The target is the protein with UniProt accession Q960A1, represented by this sequence: LKGDRIELLLPKNIDQFKKFKKDRTVISSGLITRFVSTRNPKEFSQKWISTKYVKEFNEITVNKDSVVVGAALNIQKMADTLTSSLSINIGKEIDSFIQKFSSPQIANFATWTGAIISGAKSSLSVSDLLILFNVLDAKLTLLNNSGELTQVAIEEFAEKKLFATHTIVNAIFSRSLTGFLFCLKLGETSEQDSTNFNFAALVGNQVSRIFVGLGGQPKRLTSLEVHIDAL

The starting binder is an antibody Fv: VH: EVQLVQSGGGLVKPGGSLRLSCAASGFTFSSYAMNWVRQAPGKGLEWVSYIWSSSSYKYYADSVKGRFTISRDNAKNSLYLQMNSLRAEDTAVYYCARGYTDYYYGMDVWGQGTMVTVSS VL: DIQMTQSPSSVSASIGDRVTITCQASQSISSYLAWYQQKPGKAPKLLIYAASSLQSGVPSRFSGSGSGTYFTLTISSLQAEDFAVYFCQQSYKKPWTFGGGTKVDIK

Predicted structure:
């Protein structure tokens, strides 16, 4: 169209989202105007659907065993929720680690979903949020094209490239995690402050979880986990 | 104490309707998904329906889809199953069961069961 | 639908025996498997979730193992109160489905 109109639907709940989604491009950004202004107009789909106002994508559910964080929430809201809902040793490290890779301005506007999808798509870059999700054994609730919900581990989401065929509805974290979380990020020695290497370990749980990020998906260090659990 | 207390069963003729109720206490009902599971006399367990904590997502077994409606009232801590167009094969003990949005956790709290008999 | 095949359908055992019950899924369900115990006239009771995690308040003689398509429930030393029917259940893909049950009887 000569006017370059974008049709953006703003469903209010998951039933409306399922009904209206069809072939529309899903927009998870809280800064839709900025997202549009930074892209080539010829790259735009003309028909979009936003997650921003979907009730279920903005919900937080905390019960005795799990915390569930909706897909449309920003990184800071997710961090605050996990910090208050998980054990104090784990929560403090989550908060500290997120501050190291996300400025307050970005964390208050960027969705965690956008960051996870970006990390899962990359075969070369190191994602700090993705390694955090791996070490915490995060699960994702996914909506397929038939309107069905499934749940997968974060590893399967990235490995099977499910971002291409599914919409993330929420993330799920176990409140039964115990022990101490340690997260480390190292940037380049150049002008860039991107992550070249990261590491995350949960130790003192029933089974340790230890991951390293060197590019692409985080790699689980199962041999090291066995040695640590034997001590 | 965490409890699910059921009511609303009984005898009904084929084609009739019945509404089952399940009252929750001792936990934050609005934070949990809920299930209905049935068991025909002398038979195994059959999952019937599921509802999220927010009521926005509901799922039904094919055998009851279009005839049964799951609902909840979080202000009253209550779960319901509206059963319409009842058939003889719907005869069973019906259980409400607490579940989770996380599919790993199973159904950890069960009601005492309510008998539904569909007979001429 | 994912079919859950449970075996044996029954077992006769004595107090102190080790009892193993198996459950096989028609497709991979990862670790999305729960085990329930049901006594006559009672509601089911959750024993094991996530294939191997013991539910709070369940005796340690109960254990679960497996992933993918093959799962086991083991009772290491059978007690008088363990005579019941046991069901597995997958929660990987709706509709949730149960195994046919295994009755554990006194020998």

The site is built mainly from strands, including T61 to N63 and G147 to A153, with helices and loops around them. It mixes nonpolar side chains such as I14, V68 and L149 with polar and charged ones such as K139, E148 and Q151. Binder residues carry the prefix H: or L: for the heavy or light chain, target residues carry none, and numbering is sequential along each chain. All structures and binding outcomes here are computed rather than measured. Each candidate makes a swap in the parent sequence, meaning the best design so far.

The first candidate is L:K94T, in CDR-L3. The starting antibody cannot be placed reliably on the target, so the lysine has no contacts to describe. Once the swap is made, the predicted interaction is greatly strengthened, and this candidate becomes the parent sequence. L:T94 pairs its backbone with that of target L149 and also hydrogen-bonds to the L149 backbone through its side chain. Threonine suits extended conformations and holds a hydroxyl close to the main chain, which probably helps the loop settle against the target strand as a long, flexible lysine would not.

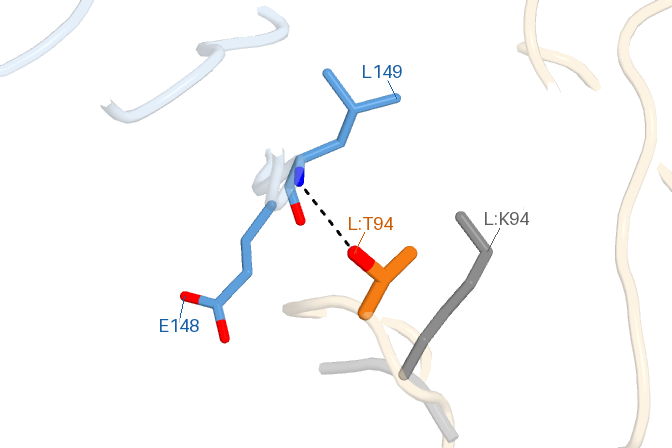
L:K94T, with the old side chain in gray, the new one in orange, and target E148 and L149 in blue. Here and below, any dashes link polar atoms that lie close in one sampled model; the text counts only contacts that most of the models share.

L:Y32M replaces a CDR-L1 tyrosine that rests against target Q151. The candidate is predicted to underperform the parent sequence, so tyrosine stays. Methionine still lies against Q151, but H:D102 loses its salt bridge to K139, and L:K93 no longer packs against E148. A flexible chain may support the surrounding interface less well than a flat, rigid ring.

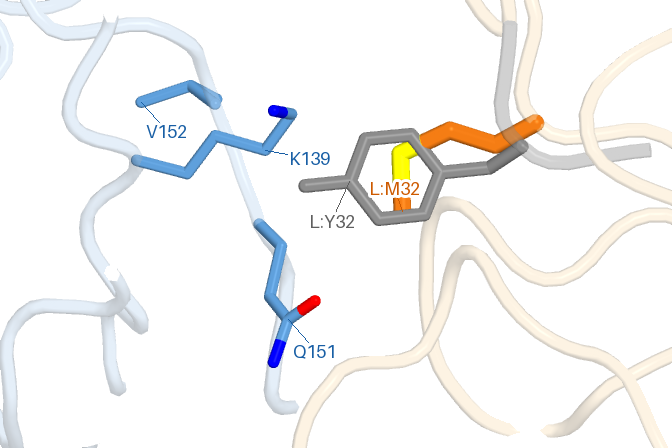
L:Y32M beside target K139, Q151 and V152.

In CDR-L3, L:K93M changes a lysine that touches target E148 and T150 and forms a salt bridge with E148. Predicted binding under this swap is essentially preserved, and the parent sequence is kept. Methionine touches the same residues without the charge, while H:S56 gains contact with K55 and H:Y104 loses contact with K139. The salt bridge seems to matter little, as is common when such a pair competes with water.

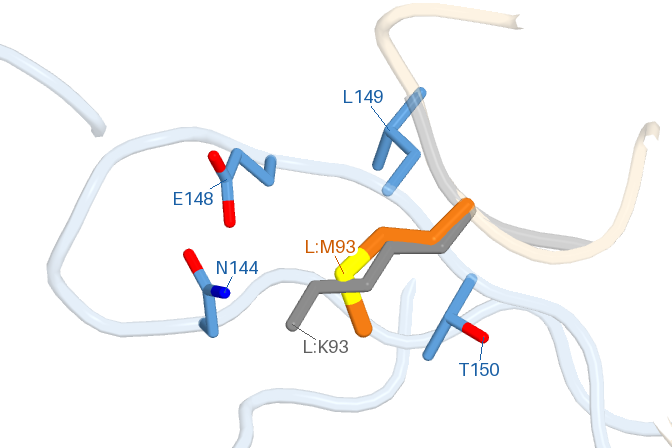
L:K93M with target N144, E148, L149 and T150.

Next comes H:Y57K, in CDR-H2. This tyrosine lies against target I14, K18 and L149 and hydrogen-bonds to the backbone of G147. The result is a far looser predicted binder than the parent sequence, and it is set aside. The complex no longer has a dependable arrangement, so no new contacts can be assigned. The likely problem is that a broad ring gives way to a charged chain beside the nonpolar I14 and L149.

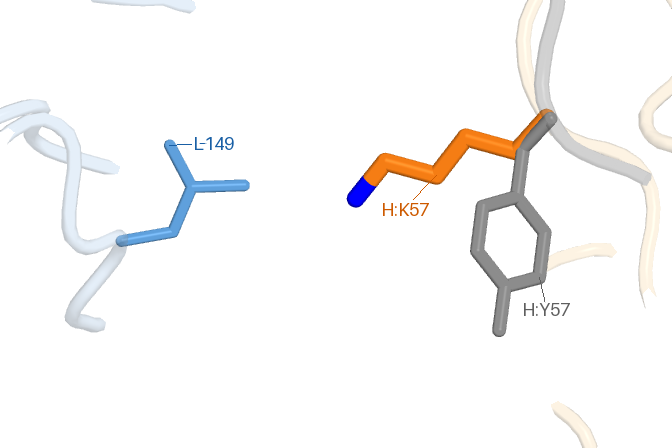
H:Y57K near target L149, with the old binder laid onto the new pose.

L:Y32N returns to the tyrosine that rests on target Q151. With asparagine in place, the predicted interaction is probably weakened, and the swap is not kept. The small amide only grazes Q151. H:Y104 loses contact with K139 and L:Y92 loses a backbone hydrogen bond to T150, although H:S56 and H:Y59 gain hydrogen bonds to K55 and the G147 backbone, respectively. Asparagine may simply be too short to cover this surface.

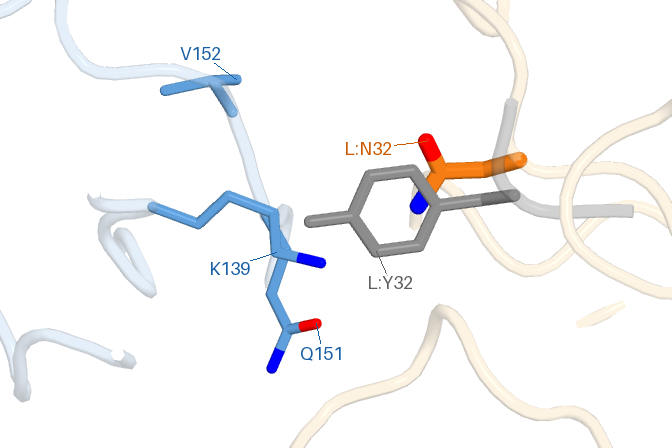
L:Y32N beside target K139, Q151 and V152.

L:Y32W exchanges the same tyrosine, still against Q151, for tryptophan. In the prediction it outperforms the parent sequence, which now becomes L:K94T/L:Y32W. The indole spreads across target K139, Q151 and V152 and hydrogen-bonds to Q151. Nearby, L:Y92 trades its backbone hydrogen bond to T150 for packing, and L:K93 loses contact with T150. Read alongside methionine and asparagine, this suggests that the position rewards a broad aromatic face, perhaps helped by the new hydrogen bond.

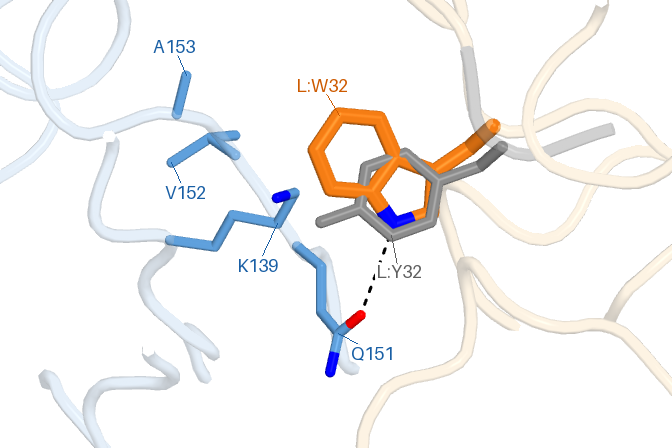
L:Y32W with target K139, Q151, V152 and A153.

H:Y57F removes the hydroxyl from the CDR-H2 tyrosine, which in the current parent sequence touches target I14 and L149 and bonds to the G147 backbone. Modelled binding stays about the same, so tyrosine is retained. Phenylalanine gives up the hydrogen bond but lies against I14, K18 and L149. Comparing a conservative swap with a drastic one separates the roles of a side chain: given the lysine result, the ring appears important and the hydroxyl dispensable.

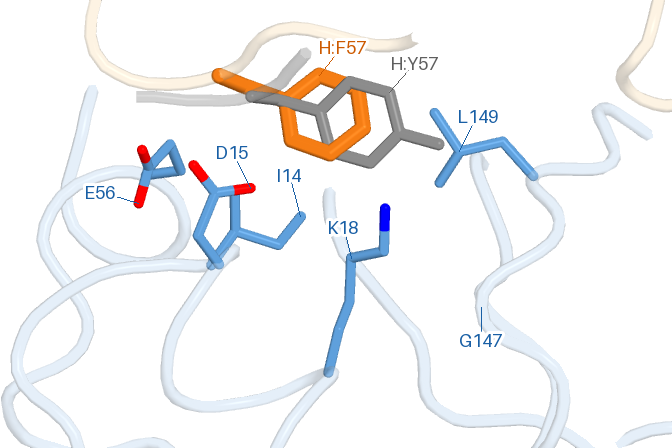
H:Y57F among target I14, D15, K18, E56, G147 and L149.

H:T101I moves to CDR-H3, where the threonine makes a backbone hydrogen bond to target Q151. This candidate is expected to bind about as tightly as the parent sequence and is not carried forward. Isoleucine keeps the bond but adds no packing of its own. Elsewhere, H:W52 picks up I14 and H:Y105 picks up D65, while L:K93 loses E148. Extra nonpolar surface seems to bring little when it does not reach the target.

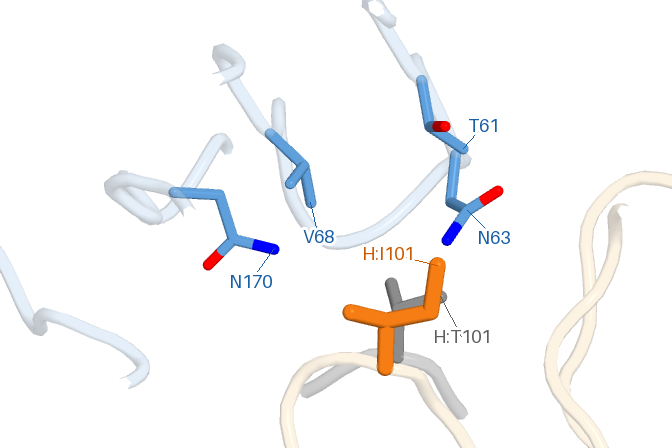
H:T101I near target T61, N63, V68 and N170.

H:D102T alters the neighbouring aspartate, which sits against target I172. Once this swap is made, the predicted interaction is severely undermined, and aspartate stays. The antibody can no longer be positioned with confidence, leaving the cause uncertain. The acid forms a salt bridge with K139 in an earlier parent sequence, though not in this one, so loss of charge may contribute. A branched threonine could also disturb the shape of the loop.

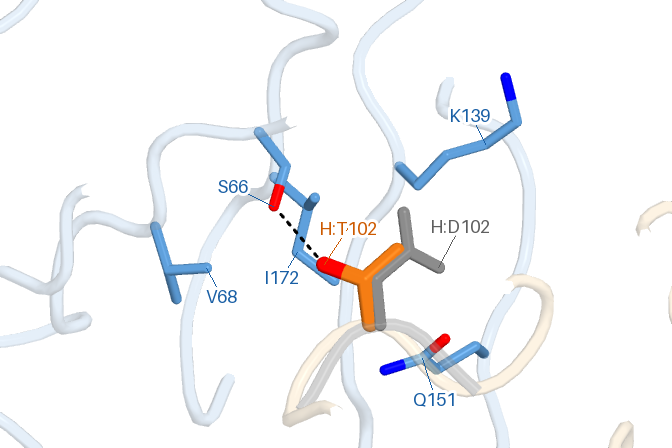
H:D102T with target S66, V68, K139, Q151 and I172.

H:T101N puts an amide in place of the threonine whose backbone bonds to target Q151. Its computed binding falls below that of the parent sequence, and it is dropped. The backbone bond survives, and the new side chain finds no partner. H:S56 gains a hydrogen bond to K55 and H:Y100 meets N63, but H:R98 comes close to the similarly charged K64. That repulsion, or an unpaired polar group near V68, may account for the loss.

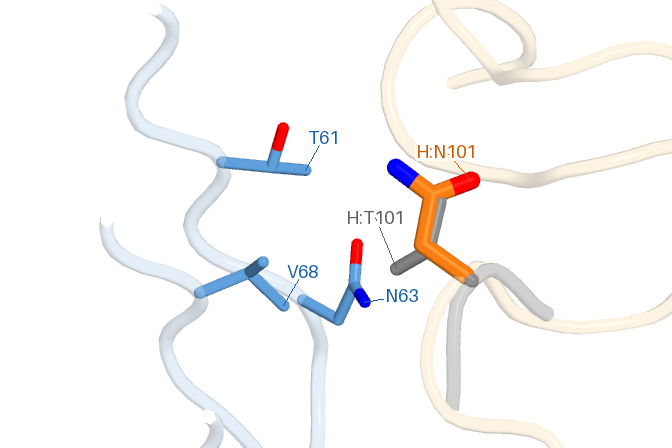
H:T101N near target T61, N63 and V68.

H:T101L replaces that same threonine, whose only link to the target is the backbone bond to Q151. Predicted binding is improved, and the parent sequence becomes L:K94T/L:Y32W/H:T101L. Leucine keeps the bond and also nestles against T61 and V68. In addition, H:S31 hydrogen-bonds to the V62 backbone and H:Y105 touches D65. Leucine and isoleucine have the same atoms, but leucine branches farther from the backbone, which plausibly lets it fill a patch that isoleucine misses. Asparagine has a similar shape but is polar, so both shape and nonpolar character seem to count.

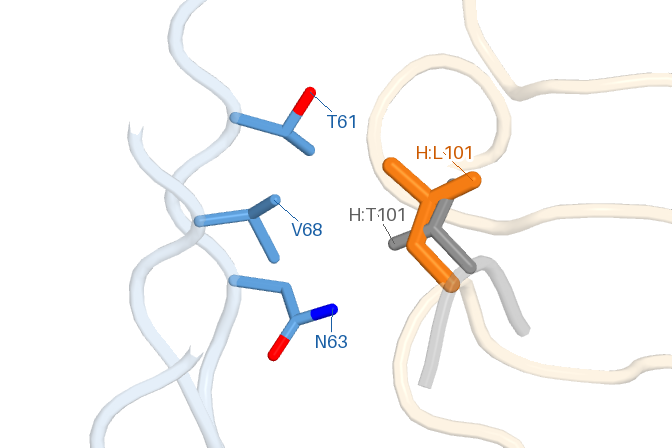
H:T101L near target T61, N63 and V68.

L:S30R changes a CDR-L1 serine that only brushes target E156. The resulting antibody is modelled as a looser binder than the parent sequence, so serine remains. Arginine packs against E156 and forms a salt bridge with it, but it also approaches the positive K160, and L:Y92 loses its own hydrogen bond to E156. The repulsion and the displaced bond probably outweigh the gain. A new charge has to be judged against all its neighbours.

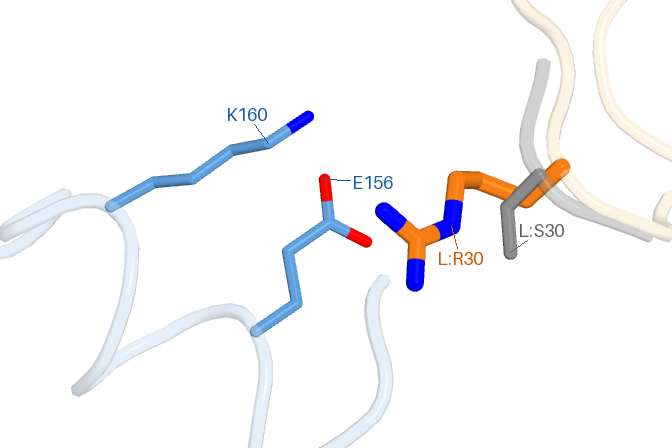
L:S30R with target E156 and K160.

H:Y105H replaces a CDR-H3 tyrosine that leans on target D65. With histidine there, the predicted interaction is roughly preserved, and the parent sequence stands. The smaller ring scarcely reaches D65. The hydrogen bond from H:S56 to E59 and the salt bridge from H:D102 to K139 disappear, H:R98 nears K64, and H:Y57 gains a hydrogen bond to K18. These shifts do not readily explain the even result, but they suggest that none of the lost contacts is essential.

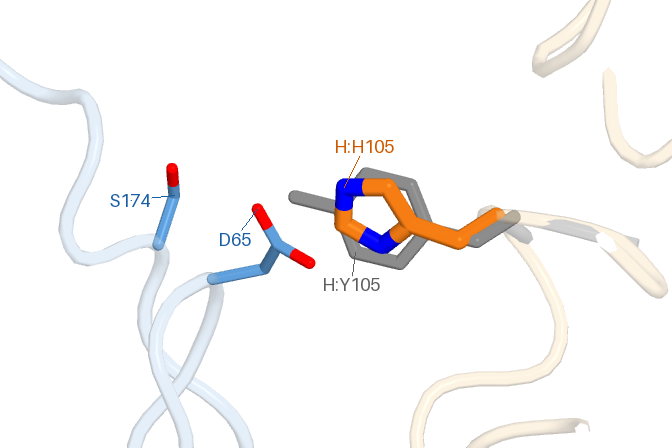
H:Y105H beside target D65 and S174.

L:K93Y revisits the CDR-L3 lysine, which now lies along target E148 and T150. The candidate is predicted to fall far behind the parent sequence and is discarded. Tyrosine touches E148, L149 and T150 and hydrogen-bonds to target H166, while L:Y92 regains a backbone bond to T150. However, Q151 loses both its backbone pairing with L:Y92 and its hydrogen bond with L:W32, and H:S31 loses its bond to V62. Since uncharged methionine is tolerated here in an earlier parent sequence, the likelier cause is the bulky ring shifting its neighbours along the strand.

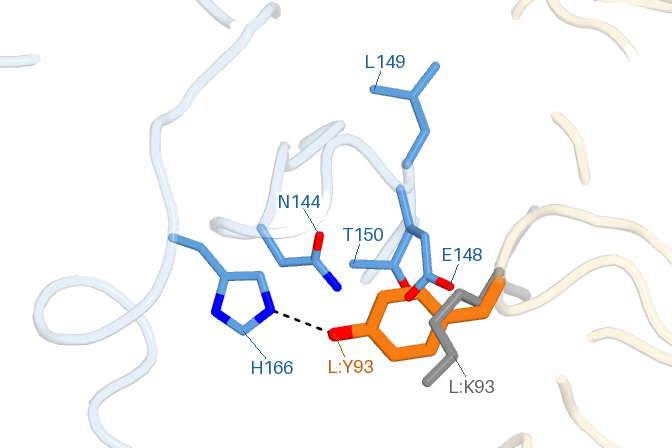
L:K93Y among target N144, E148, L149, T150 and H166.

The best design of the series is L:K94T/L:Y32W/H:T101L, which has a confidently modelled interface and is predicted to bind far better than the start. Its sequence is: VH: EVQLVQSGGGLVKPGGSLRLSCAASGFTFSSYAMNWVRQAPGKGLEWVSYIWSSSSYKYYADSVKGRFTISRDNAKNSLYLQMNSLRAEDTAVYYCARGYLDYYYGMDVWGQGTMVTVSS VL: DIQMTQSPSSVSASIGDRVTITCQASQSISSWLAWYQQKPGKAPKLLIYAASSLQSGVPSRFSGSGSGTYFTLTISSLQAEDFAVYFCQQSYKTPWTFGGGTKVDIK

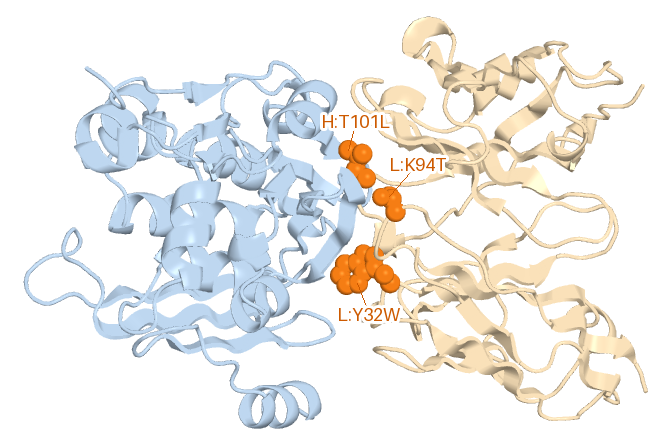
The whole final complex, with the target in pale blue, the binder in pale orange, and the side chains that differ from the start as orange spheres.

Against this target, the predictions favor a binder anchored to the strand around L149 and Q151. Threonine at L:94 bonds to the L149 backbone, while L:Y92, H:L101 and H:Y103 make backbone hydrogen bonds with Q151. Around that anchor, they favor a large aromatic at L:32, with tryptophan the best of those tried, and leucine at H:101 to reach T61 and V68. They also favor tyrosine or phenylalanine at H:57 over I14 and L149, and aspartate at H:102 beside K139 and I172. A slender lysine or methionine suits L:93, and H:105 accepts histidine as well as tyrosine.

The predictions argue against lysine at L:94 or H:57, smaller nonaromatic residues at L:32, asparagine at H:101 and threonine at H:102. They also disfavor arginine at L:30 and tyrosine at L:93, both of which gain contacts of their own while neighbouring hydrogen bonds to the target are lost.